# Substitutions in a nanobody against an SRPBCC domain-containing protein

The target is an SRPBCC domain-containing protein from Bacteroidota: MLFEFLSTPSGLSEWFCDDVNIRNGIYTFIWDGQLQQARLLKTIDDHLVRFQWVDKTDGSYFEFRIQRDDLTNDISLIVTDFADTASERESSKLLWQSQVEKLMHIIGSIF

The starting nanobody, numbered sequentially along its chain, is: QVQLQESGGGLVQPGGSLRLSCAASGSGVRINAAGWYRQDPGKGRELVALITSSGSTEYAGSVKGRFTISRDNAKNTVYLEMSSLKPEDTAVYYCNALVSSPSLPLLLFWGQGTQVTVSS

All structures and binding effects described here come from computer prediction rather than laboratory measurement.

## S101G

The S101G variant, modelled with the target, appears to be a much stronger binder. This CDR3 position keeps its backbone hydrogen bond to target K93, while nearby binder L104 gains contact with target D81, K93 and W96. Glycine's flexibility may let the loop settle more snugly. This design becomes the running best.

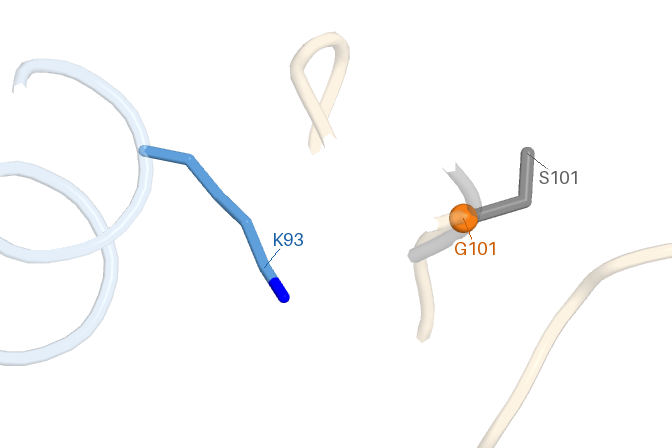
S101G beside target K93, with the old side chain in gray, the new one in orange and target residues in blue. Dashes in these pictures mark polar contacts in a single prediction; only those that persist from model to model count as bonds in the text.

## L98T

Calculations indicate that L98T strongly disfavors complex formation. Like leucine, threonine at this CDR3 position touches target Q97 and V100, and it adds a hydrogen bond to Q97. However, binder S53 loses its own bond to Q97, and L104 loses target D81 and K93. Leucine's nonpolar bulk probably matters more than the new bond.

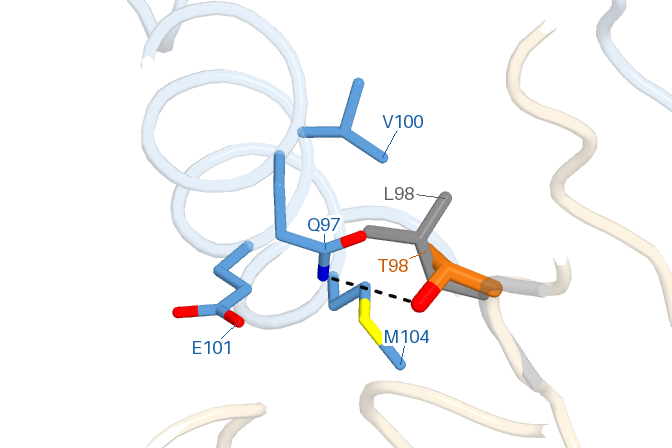
L98T with target Q97, V100, E101 and M104.

## S103G/L108R

Predicted affinity for S103G/L108R drops sharply, and the model cannot place the binder reliably. In the running best's CDR3, S103 touches target R89, while L108 pairs its backbone with target L77 and rests against L77 and M104. Burying a charge in that oily patch is a plausible cause, though the glycine could contribute.

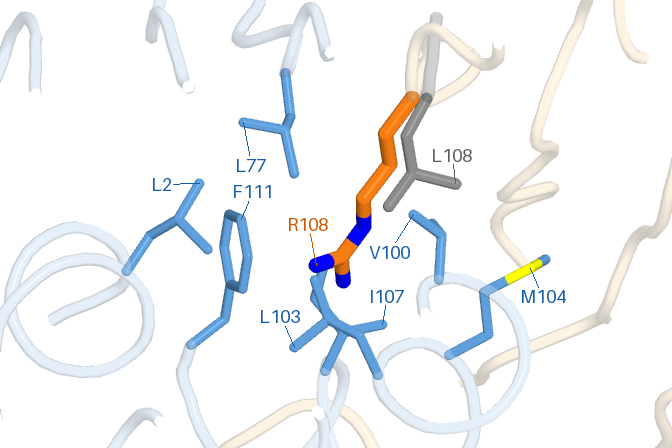
L108R laid onto the earlier design's pose, near target L77, V100, L103 and M104.

## S53A/L107I

Computed affinity following S53A/L107I turns out higher. In CDR2, alanine gives up serine's side-chain hydrogen bonds to target Q97 and E101 but keeps the backbone bond to E101. In CDR3, isoleucine lies against target I78, as leucine did. These contacts do not explain the gain, and both substitutions carry forward in the new running best.

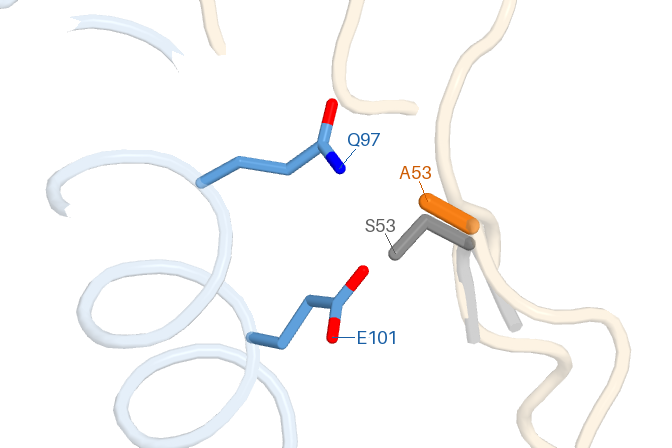
S53A with target Q97 and E101.

## A33L

With A33L, the binder's predicted hold is looser. Alanine in CDR1 sits against target E101 and M104, and leucine also reaches Q97 and V100. But binder N32 loses its hydrogen bond to Q97, and binder E58 ends up near the similarly charged target E101. The larger side chain seems to unsettle its neighbors.

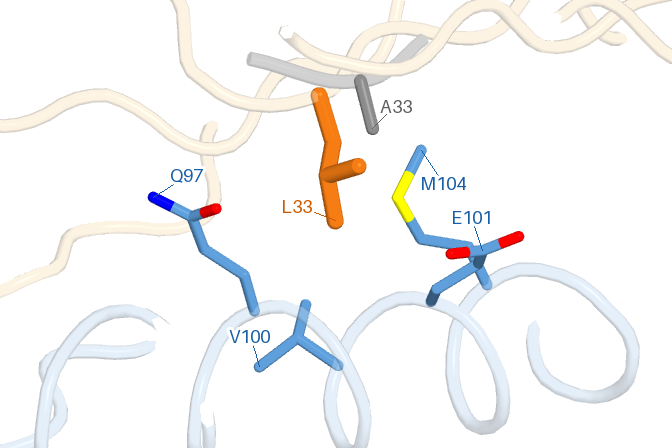
A33L among target Q97, V100, E101 and M104.

## E58R

Modelled with the target, E58R looks like a far weaker binder, and no reliable complex emerges. The original CDR2 glutamate touches and hydrogen-bonds to target H105. Arginine is longer, positively charged and unable to accept that bond, so it probably makes a poor partner for the histidine.

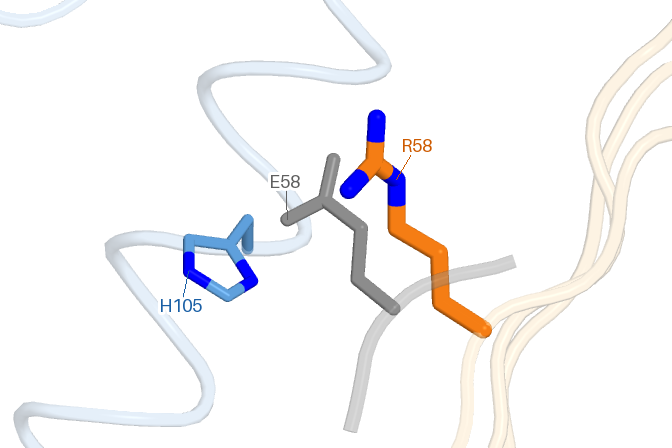
E58R beside target H105.

## L106E

Calculations suggest that L106E heavily disfavors binding. This CDR3 position retains its backbone pairing with target V79 and its contact with K93, but loses W96 and Q97. Even with a lysine nearby, glutamate appears to be a poor replacement for a nonpolar side chain against tryptophan.

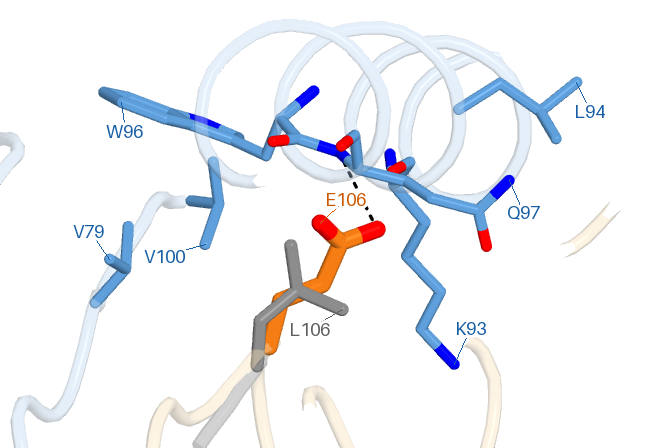
L106E with target V79, K93, W96 and Q97.

## N32Y/S103F

Predicted affinity for N32Y/S103F goes down. In CDR1, tyrosine trades asparagine's hydrogen bond to target Q97 for one to K93. In CDR3, phenylalanine leans on target R89, which serine only grazed. The lost Q97 bond may matter, but either ring could be responsible.

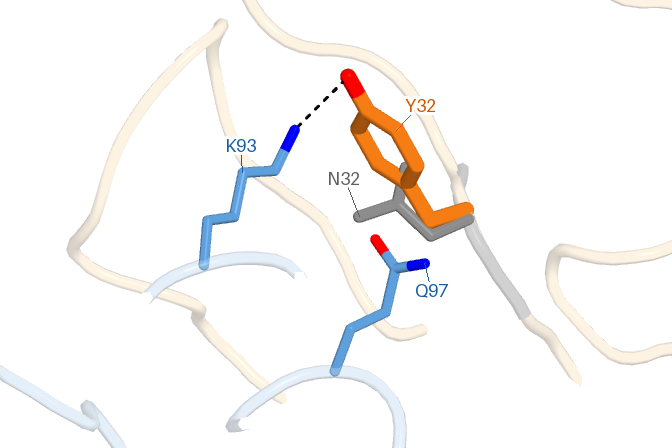
N32Y with target K93 and Q97.

## A33L/L104E

Modelled affinity after A33L/L104E comes out lower. Binder L33 again reaches target Q97, and binder E58 again lies near target E101. In CDR3, L104 had nestled against target D81, S92, K93 and W96, whereas glutamate merely brushes K93. That looks costly, but A33L is already unfavorable alone, so the glutamate's share is uncertain.

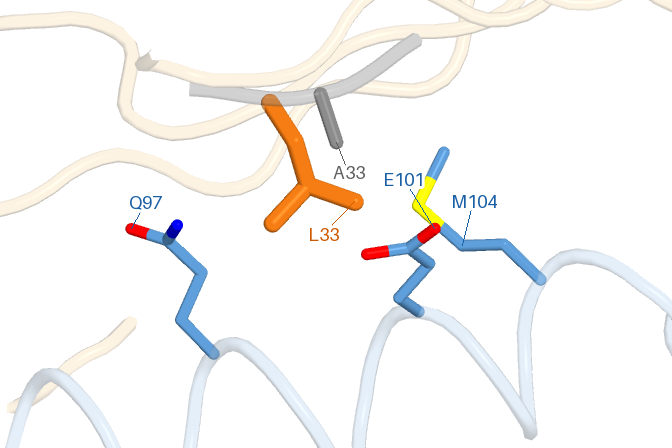
A33L with target Q97, E101 and M104.

## N32D/F109V

N32D/F109V tightens the binder's predicted hold. Aspartate keeps the hydrogen bond to target Q97, and valine in CDR3 keeps the contact with target S76. The new negative charge may suit nearby target K93, and valine favors an extended backbone, but the unchanged contacts settle neither idea. Both substitutions join the running best.

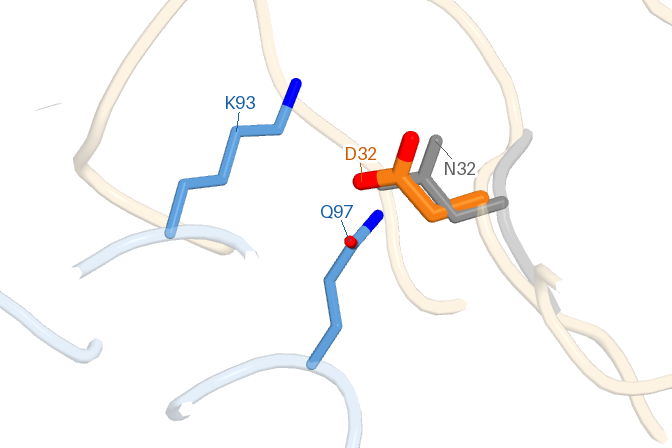
N32D with target K93 and Q97.

## E58D

In the modelled complex, E58D seems to bind about as well as the running best. The shorter aspartate loses glutamate's packing against target H105 but preserves the hydrogen bond. Given the arginine result, an acidic bonding partner appears to matter more than its length. The running best keeps E58.

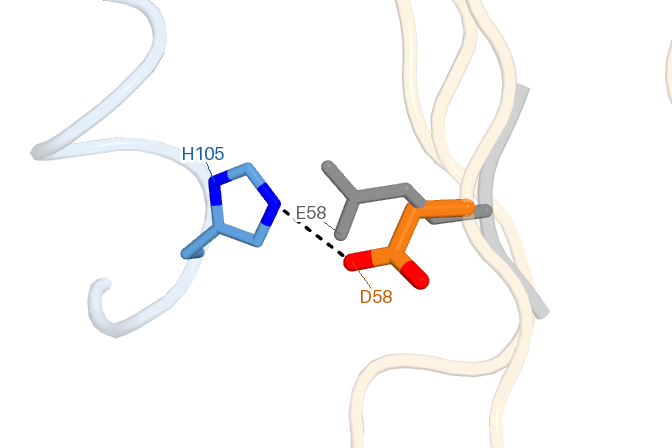
E58D beside target H105.

## D32T/L98G

Calculations indicate that D32T/L98G disfavors complex formation. Threonine still hydrogen-bonds to target Q97 but no longer packs against it, and glycine abandons leucine's contacts with Q97 and V100. Binder S100 and L104 also lose their grip on target K93. The effects cannot be separated, though the result echoes L98T.

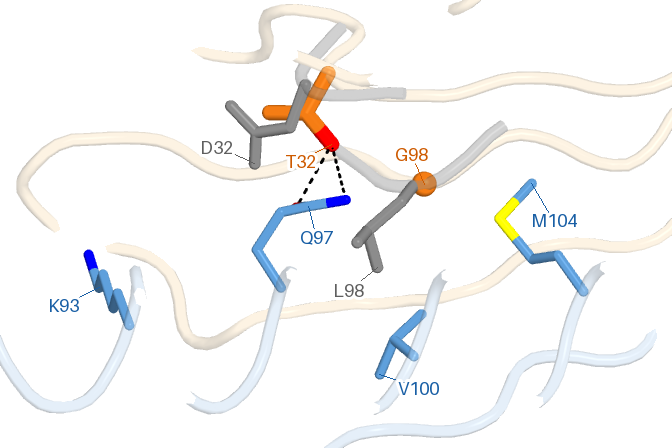
L98G and D32T with target K93, Q97, V100 and M104.

## P105F/L108M

Predicted affinity for P105F/L108M stays about the same. In CDR3, proline touched target I78, whereas phenylalanine spreads across a patch including T80, R89 and W96. Methionine keeps the backbone pairing with target L77 but shifts from V100 and M104 toward L77, L103 and I107. Binder G101 loses its bond to target K93, so gains and losses may cancel. Neither substitution is kept.

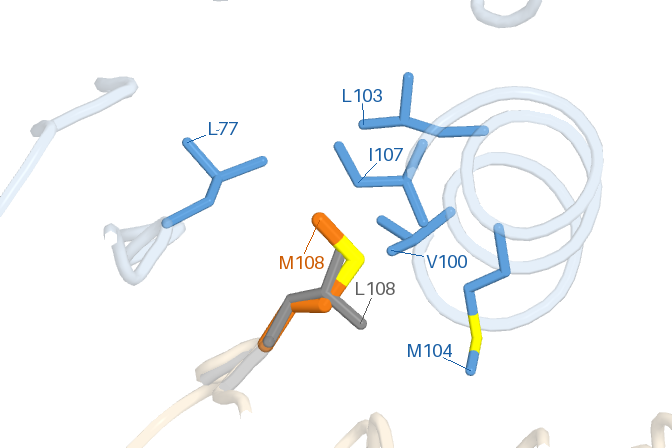
L108M among target L77, V100, L103, M104 and I107.

## L50F/T52L

Computed affinity following L50F/T52L turns out lower. Both CDR2 positions keep their partners, target M104 and H105 for position 50 and target E101 for position 52. Elsewhere contacts shuffle, with binder L47 losing H105 and binder S100 losing its bond to target K93. The added bulk may nudge the binder out of place.

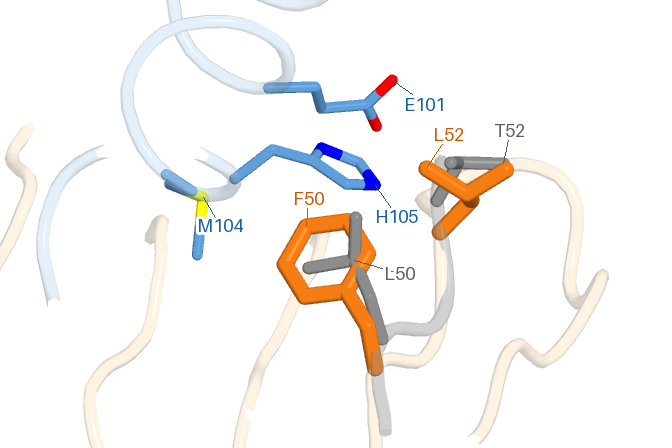
L50F and T52L with target E101, M104 and H105.

## T52G/I107F

With T52G/I107F, the predicted hold is neither clearly tighter nor looser. Glycine all but loses threonine's contact with target E101, while phenylalanine takes over isoleucine's contact with target I78. Both positions may be tolerant, or the effects may offset each other. The running best is unchanged.

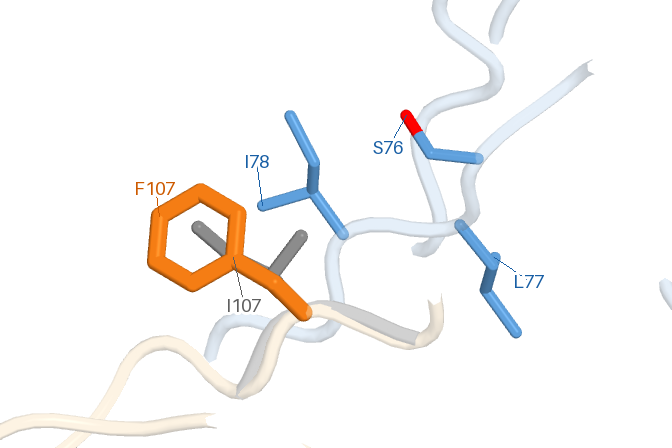
I107F with target S76, L77 and I78.

## L98D/L104D

The L98D/L104D variant appears far weaker in modelling, with no dependable binding arrangement. Binder L98 had covered target Q97 and V100, and binder L104 had covered target D81, K93 and W96. The aspartates remove nonpolar surface and would put negative charge near target E101 and D81, so either could be disruptive.

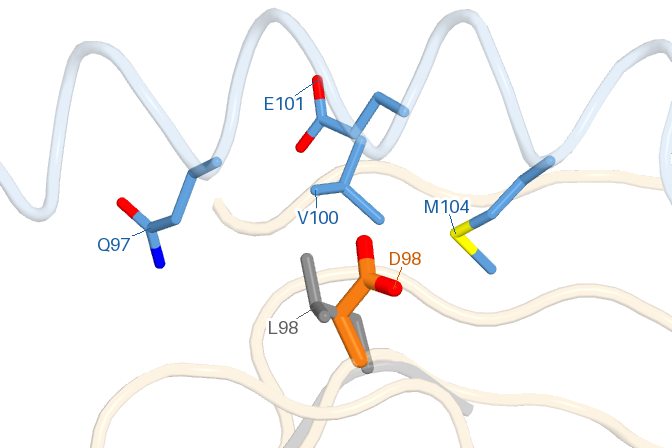
L98D laid onto the earlier design's pose, with target Q97, V100, E101 and M104.

## L108I/V109D

Calculations indicate that L108I/V109D strongly disfavors complex formation. Isoleucine keeps the backbone pairing with target L77 and now packs against that residue, but loses M104. Aspartate swaps valine's packing for a hydrogen bond to target S76. Further along CDR3, G101, L104 and L106 lose interactions with target K93, W96 and Q97, respectively. Either substitution might be pulling the loop out of position.

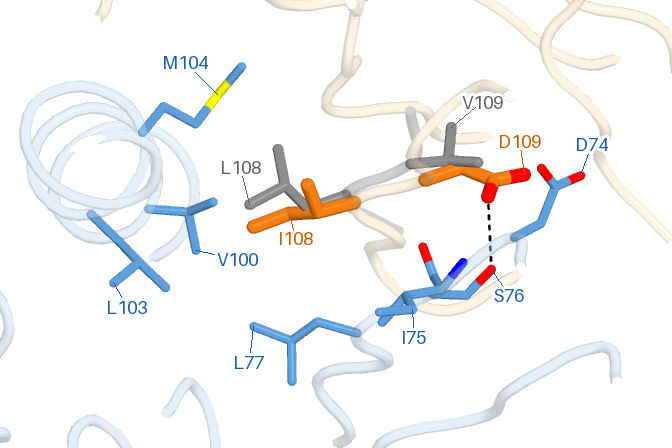
L108I and V109D with target D74, S76, L77, V100 and M104.

## The final design

The best design overall carries N32D/S53A/S101G/L107I/F109V and is predicted to bind far better than the starting nanobody, with a confidently modelled interface.

Its sequence is: QVQLQESGGGLVQPGGSLRLSCAASGSGVRIDAAGWYRQDPGKGRELVALITASGSTEYAGSVKGRFTISRDNAKNTVYLEMSSLKPEDTAVYYCNALVSGPSLPLILVWGQGTQVTVSS

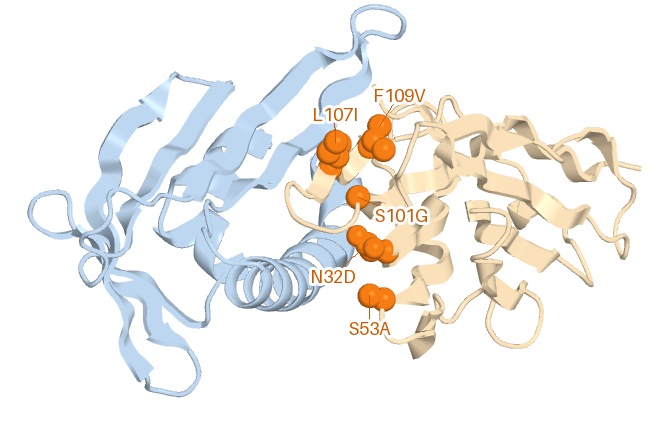
The whole final complex, with the target in pale blue, the binder in pale orange and side chains that differ from the start as orange spheres.

## What this target wants

The predictions favor a CDR3 that pairs with the target's strand, joining the backbones of binder L106 and L108 to target V79 and L77. Nonpolar side chains at binder 98, 104, 106 and 108 cover the adjoining helix around target K93, W96, V100 and M104. Leucine suits these positions, and glycine is favored at binder 101. Framework residues Y37, R45 and W110 hold the target's C-terminal end, though they go untested.

Among the polar contacts, the models favor an acid at binder 58 for target H105 and a compact hydrogen-bonding residue at binder 32 for target Q97. Binder 33 seems best kept small, while binder 107 accepts various nonpolar side chains against target I78.

The predictions argue against charged or polar replacements for those CDR3 leucines, arginine at binder 58, and extra bulk at binder 33 or at 50 and 52 together. Some of this evidence comes only from paired substitutions. An added contact is not enough to raise predicted affinity, particularly when neighboring residues lose theirs.